Q: Which surface of the target does this nanobody cover?

A: The target is an anti-sigma factor antagonist from Paenibacillaceae. The nanobody covers a largely hydrophobic face formed by neighbouring helices, along with a loop at its edge. The structures and all effects on binding come from computational prediction, not measurement.

Q: Here are the starting sequences, numbered sequentially rather than by an antibody scheme.

Target: MNQEKKFNIYKEVMAEEIVIYLSGELDLSVAPEMRSDLEPFINQTKRALTLNLKDLKYIDSTGIGILVSILKTRDALKAPFGVEEIPPKIKRLFDITGISQYICPLEGSSERKEEII

Binder: QVQLQESGGGLVQPGGSLRLSCAASGFTISEAALSWVRQAPGEGREWVSFIFIEFDLTYYADSVKGRFTIARDNVKNTLYLLMDSLKSDDTAVYYCAKVSLDTRDSDFLYWGQGTQVTVSS

Each variant is made from the best design so far, the parent, and compared with it. What does p.Phe108Arg do in CDR3?

A: It is predicted to destabilize the complex. Binder Phe108 rests against target Arg92, Leu93 and Ile96. The variant cannot be placed reliably, but arginine probably suits neither the hydrophobic pair nor the positive charge beside them.

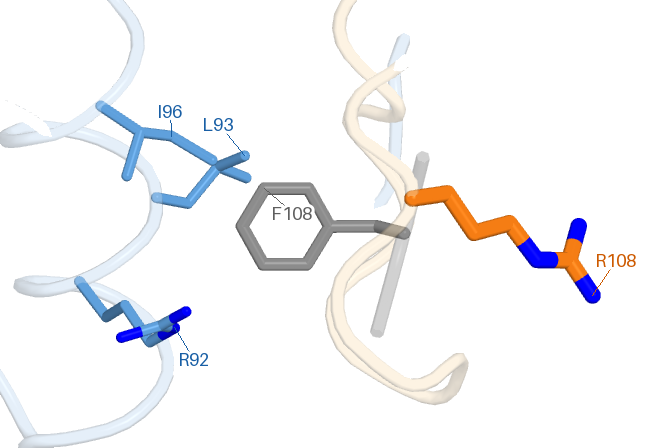
Binder mutation p.Phe108Arg, with the old side chain gray, the new one orange and target Arg92, Leu93 and Ile96 blue. Only one of the repeated predictions is pictured each time, with dashes for its possible hydrogen bonds; the text counts only contacts that most of the models share.

Q: What about p.Ser35Asp + p.Phe50Glu, in CDR1 and CDR2?

A: Predicted binding is reduced. Binder Ser35 only grazes target Ile96, while Phe50 lies on target Thr97 and Ile99. No dependable pose emerges. Burying carboxylates here is probably costly, though the two effects cannot be separated.

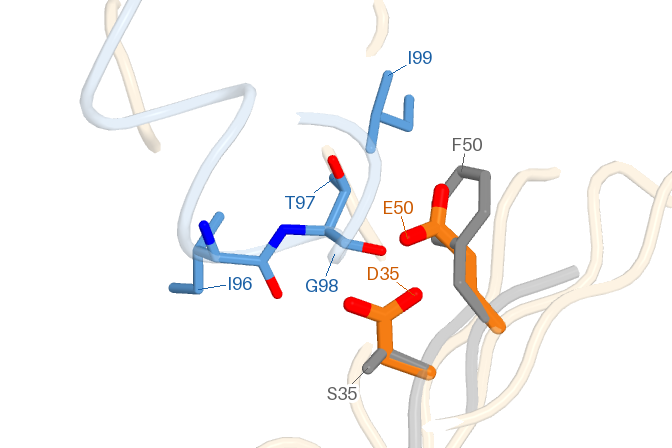
The p.Ser35Asp + p.Phe50Glu variant overlaid on the parent's pose, with target Ile96, Thr97 and Ile99.

Q: And p.Asp102Trp + p.Arg104Val in CDR3?

A: The pair is predicted to destabilize the complex. In the parent, both residues touch target Tyr58; Asp102 also hydrogen-bonds to it, and Arg104 forms a salt bridge with target Glu25. Losing that polar chemistry may matter, but the new contacts are uncertain.

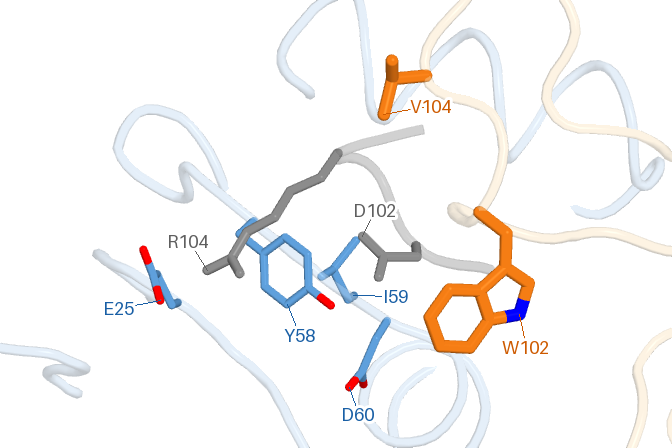
The p.Asp102Trp + p.Arg104Val variant overlaid on the parent's pose, with target Glu25, Tyr58 and Asp60.

Q: How does p.Phe50Asp fare?

A: It reduces predicted binding. Although the variant has no trustworthy pose, a short, charged side chain seems a poor substitute for the ring covering target Thr97 and Ile99.

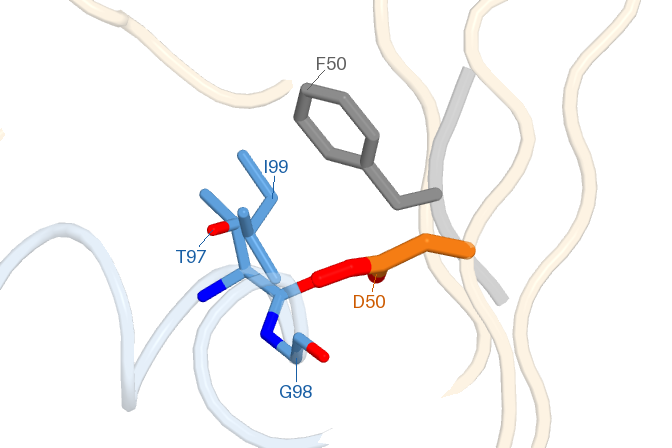
Binder p.Phe50Asp beside target Thr97, Gly98 and Ile99.

Q: What happens with p.Arg104Leu?

A: Predicted binding is essentially unchanged, so the starting design remains the parent. Leucine's placement is unresolved, but it cannot keep arginine's salt bridge to target Glu25, which suggests that the bridge contributes little.

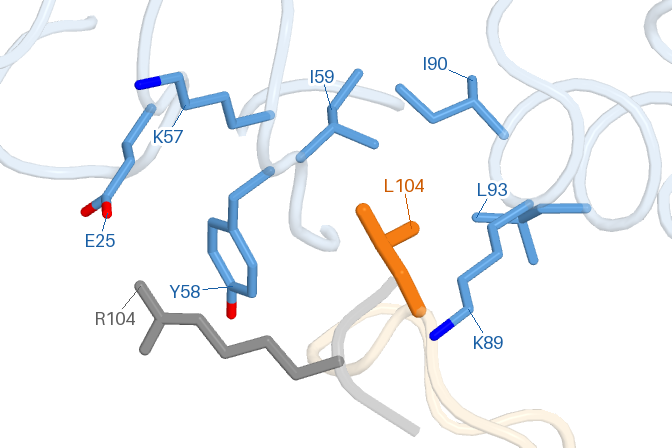
Binder p.Arg104Leu with target Glu25, Lys57, Tyr58 and nearby residues.

Q: And p.Phe52Trp in CDR2?

A: It is predicted to stabilize the complex greatly, and this variant becomes the parent. Phenylalanine touches only target Ser61, whereas tryptophan also reaches Ile64 and Gly65. Glycine's lack of a side chain probably leaves room on the helix for the broader ring.

Elsewhere, binder Ser35 and Trp47 gain hydrogen bonds to the backbone of target Ile96, and the backbone of binder Asp62 gains one to target Gln101. Binder Phe108 leaves target Ile96.

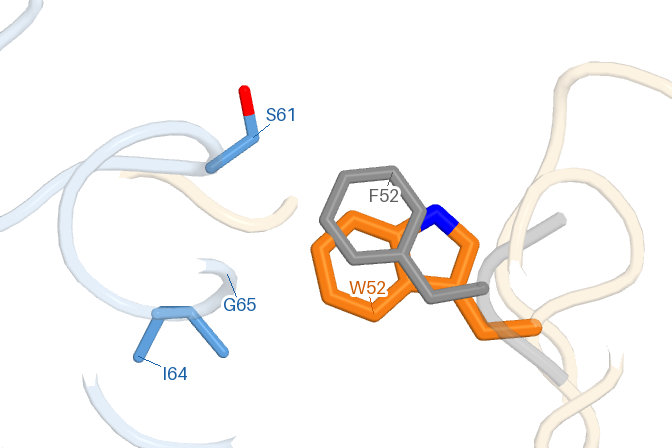
Binder p.Phe52Trp beside target Ser61, Ile64 and Gly65.

Q: What does p.Arg104Leu + p.Ser106Val do in CDR3?

A: Predicted binding is sharply reduced. Leucine hardly reaches target Tyr58, where arginine packs, and valine loses serine's faint contact with target Lys89. The binder shifts, and its Ser35 and Trp47 lose their hydrogen bonds to target Ile96. Leucine alone is neutral in the earlier parent, but with a different parent here, valine cannot be singled out.

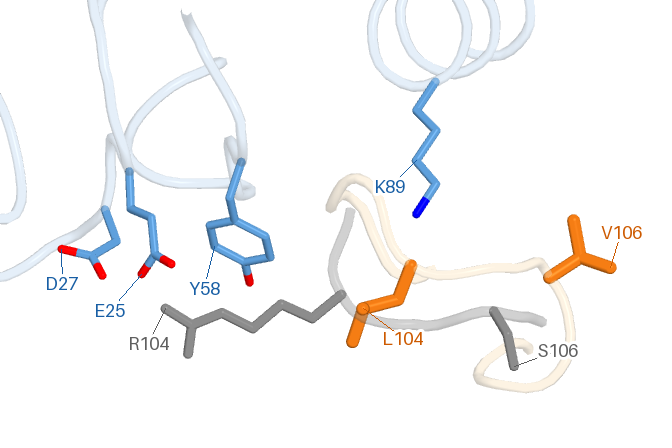
Binder p.Arg104Leu + p.Ser106Val with target Glu25, Asp27, Tyr58 and Lys89.

Q: What about p.Leu109Val, further along CDR3?

A: Predicted binding stays about level, and the parent is kept. Either side chain rests on target Ile96, so the smaller one apparently suffices. Binder Phe108 picks up target Lys89, while a few contacts lapse, including the hydrogen bond from binder Asp102 to target Tyr58.

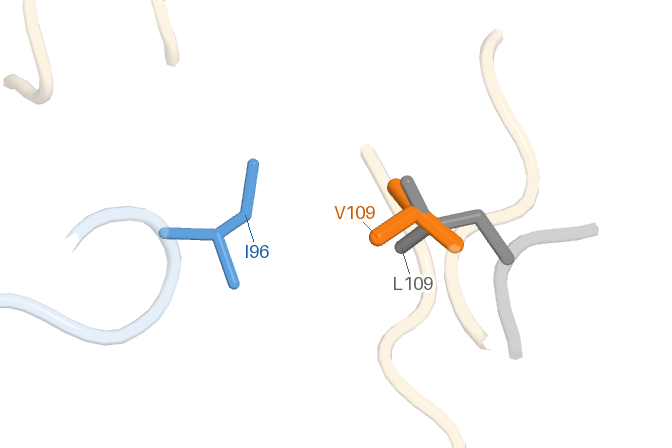
Binder p.Leu109Val beside target Ile96.

Q: And p.Tyr59Phe + p.Asp102Ile, in CDR2 and CDR3?

A: Together they are predicted to destabilize the complex strongly. Binder residue 59 keeps target Ile99 but loses Tyr102. Isoleucine still touches target Tyr58 without aspartate's hydrogen bond, and the backbone of binder Thr103 loses its bond to target Lys89. Both mutations remove polar groups, and either could be responsible.

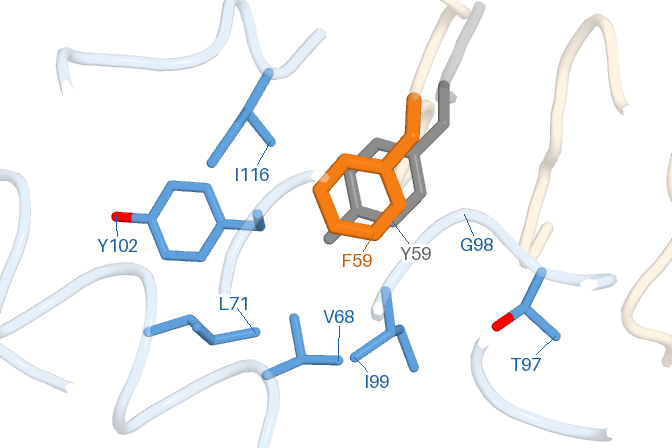
Binder p.Tyr59Phe with target Val68, Ile99, Tyr102 and nearby residues.

Q: How does p.Phe55Gln in CDR2 fare?

A: Predicted binding is improved, making this the new parent. Phenylalanine only brushes target Lys72, and glutamine has no consistent contact. Binder Phe108 gains target Lys89, while binder Leu101 loses target Leu93. These contacts do not explain the gain, though a polar residue may suit an exposed edge better.

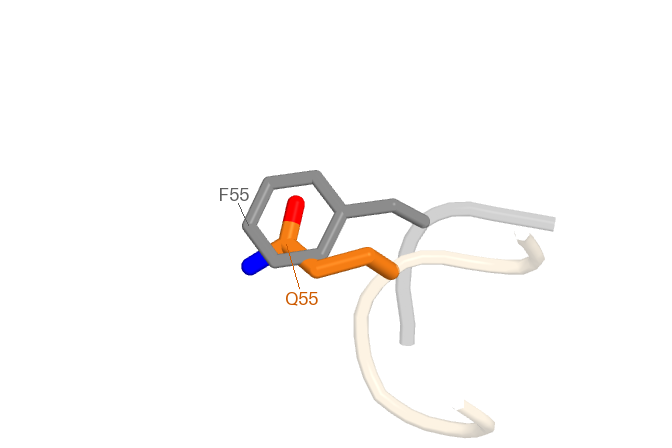
Binder p.Phe55Gln, with no target residue close enough to draw.

Q: What does p.Val99Phe do in CDR3?

A: It greatly reduces predicted binding. Valine sits on target Ile96, whereas phenylalanine meets Leu93 and Thr97 in a shifted pose. Hydrogen bonds from binder Trp47, Asp62 and Leu101 to target Ile96, Gln101 and Ser61, respectively, disappear. The ring is probably too bulky for valine's place.

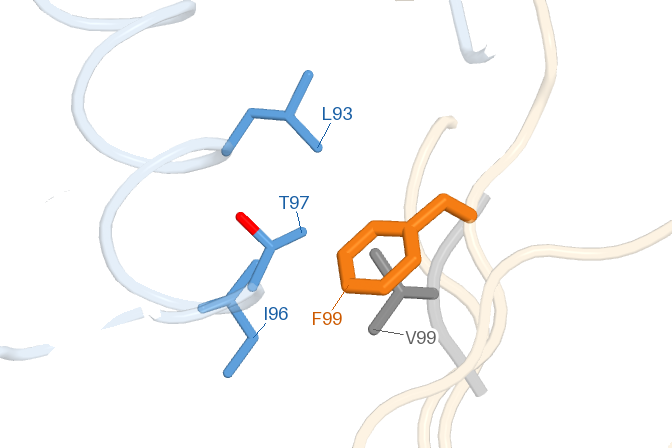
Binder p.Val99Phe beside target Leu93, Ile96 and Thr97.

Q: And p.Leu101Gly in the same loop?

A: A large destabilization is predicted. Leucine lies against target Ser61, and their backbones share a hydrogen bond. Glycine merely skims target Tyr58, Asp60 and Ser61, and binder Thr103 loses its backbone pairing with target Ile59. Less packing and more flexibility probably loosen the loop.

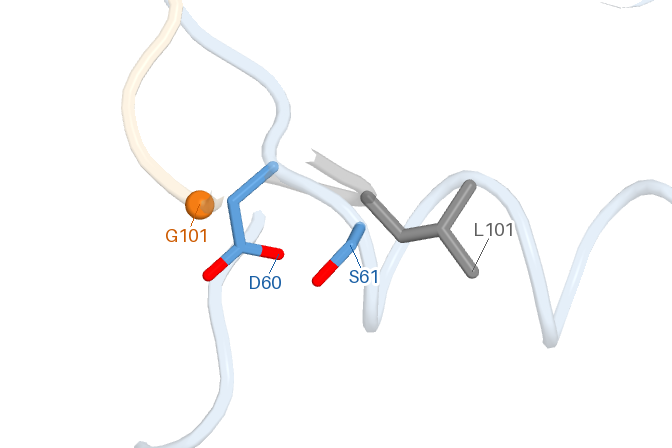
Binder p.Leu101Gly near target Asp60 and Ser61, with the parent overlaid on the variant's pose.

Q: What about p.Leu101Lys?

A: Predicted binding is again much reduced. The residue's backbone now bonds to target Tyr58 instead of Ser61. Binder Trp52 loses target Ile64, and binder Trp47 and Val99 come off target Ile96. A long side chain is apparently not enough when it ends in a charge.

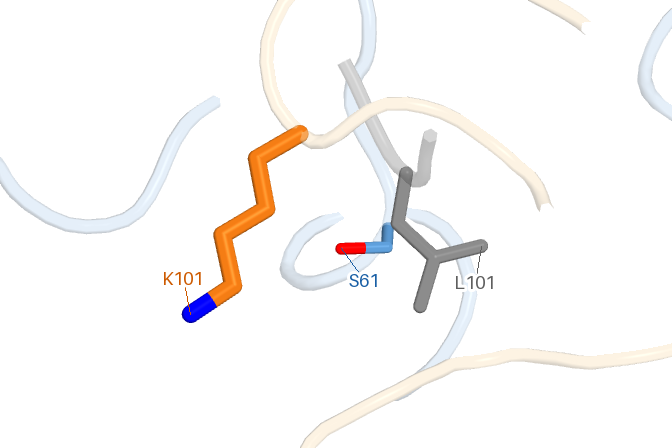
Binder p.Leu101Lys near target Ser61, with the parent overlaid on the variant's pose.

Q: And p.Leu101Thr + p.Arg104Tyr?

A: This variant is predicted to destabilize the complex severely. Threonine touches target Asp60 and Ser61 and hydrogen-bonds to the latter's backbone, but leucine's backbone pairing is gone. Tyrosine lies on target Lys57 and Tyr58 without the hydrogen bond that arginine makes to Tyr58 in this parent. Binder Thr103 also loses its pairing with target Ile59. Neither mutation is isolated, though the losses resemble those with glycine at 101.

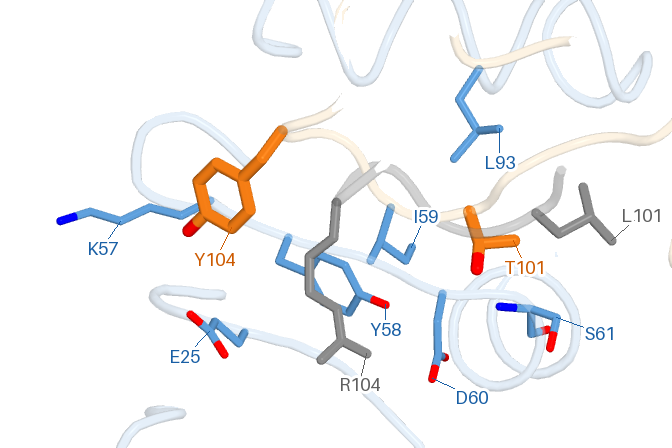
Binder p.Leu101Thr + p.Arg104Tyr with target Lys57, Tyr58, Ile59, Asp60 and Ser61.

Q: What happens with p.Phe50His in CDR2?

A: Predicted binding falls steeply. Phenylalanine covers target Thr97 in the parent, and the variant cannot be positioned with confidence. Taken with the acidic replacements, this suggests that the site needs hydrophobic bulk, which a smaller, polar ring does not supply.

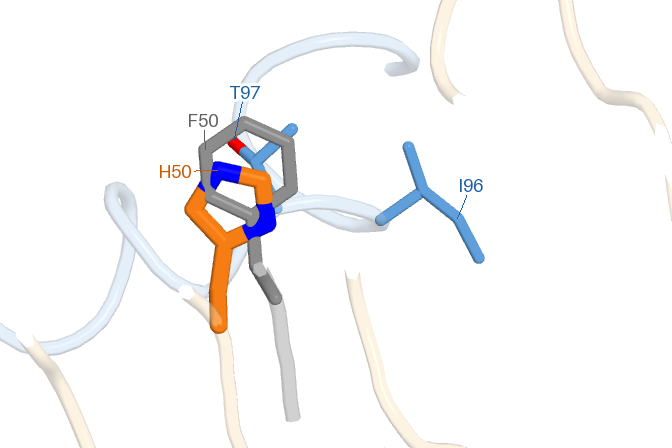
Binder p.Phe50His beside target Ile96 and Thr97.

Q: How does p.Asp105Leu + p.Leu109His in CDR3 fare?

A: It is predicted to stabilize the complex, and both mutations are carried forward. Binder residue 105 gives up its backbone hydrogen bond to target Lys89 and has no lasting contact, while histidine at 109 keeps the packing on target Ile96. Binder Asp62 adds a hydrogen bond to target Gln101, and binder Phe108 leaves target Lys89. The local contacts offer no clear explanation, and neither mutation can be credited alone.

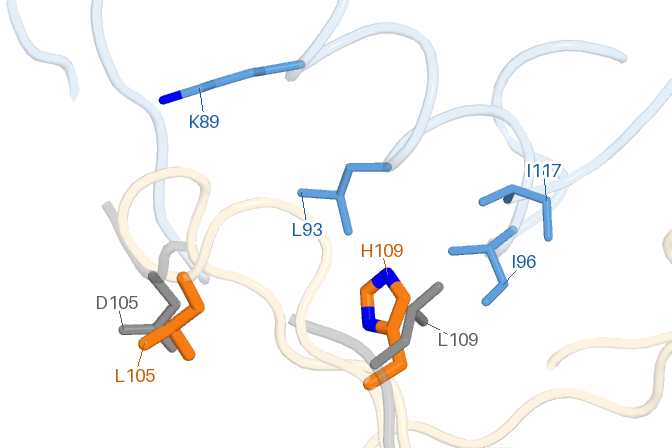
Binder p.Asp105Leu + p.Leu109His with target Lys89, Leu93, Ile96 and Ile117.

Q: And p.Arg104Lys?

A: No appreciable change in binding is predicted, so arginine stays. Both residues lie against target Tyr58, and their long, positively charged side chains seem interchangeable here.

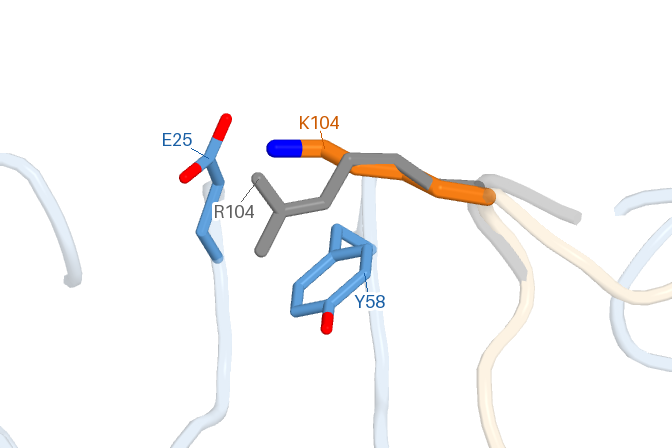
Binder p.Arg104Lys beside target Glu25 and Tyr58.

Q: Which design ranks best overall?

A: The one carrying p.Phe52Trp + p.Phe55Gln + p.Asp105Leu + p.Leu109His. Its predicted binding is greatly improved over the start, and its interface is modelled with confidence.

Its sequence is: QVQLQESGGGLVQPGGSLRLSCAASGFTISEAALSWVRQAPGEGREWVSFIWIEQDLTYYADSVKGRFTIARDNVKNTLYLLMDSLKSDDTAVYYCAKVSLDTRLSDFHYWGQGTQVTVSS

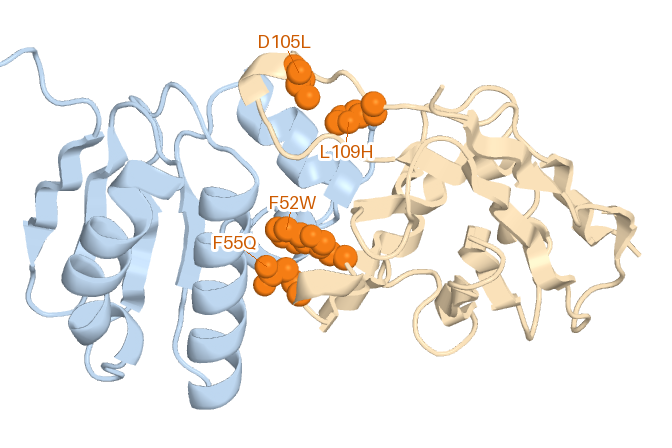
The whole final complex, with the target pale blue, the binder pale orange and side chains that differ from the start as orange spheres.

Q: What does this target want from a binder?

A: The predictions favor hydrophobic side chains fitted to its helices: tryptophan at binder position 52 over target Ser61, Ile64 and Gly65, phenylalanine at 50 on target Thr97, and a compact valine at 99 on target Ile96. Around these, binder Ser35 and Trp47 hydrogen-bond to the backbone of target Ile96, binder Asp62 bonds to target Gln101, and binder Tyr59 covers target Ile99 and Tyr102.

Along the target's loop, they favor keeping binder Leu101 and Thr103, whose backbones pair with target Ser61 and Ile59, with binder Asp102 and either arginine or lysine at 104 against target Tyr58. Binder position 109 is more tolerant, and 55 does better with glutamine than phenylalanine.

They disfavor acidic or polar replacements at binder position 50, a bulky ring at 99, glycine or lysine at 101 and arginine at 108, as well as changes that pull the binder away from its hydrogen bonds to the target's backbone.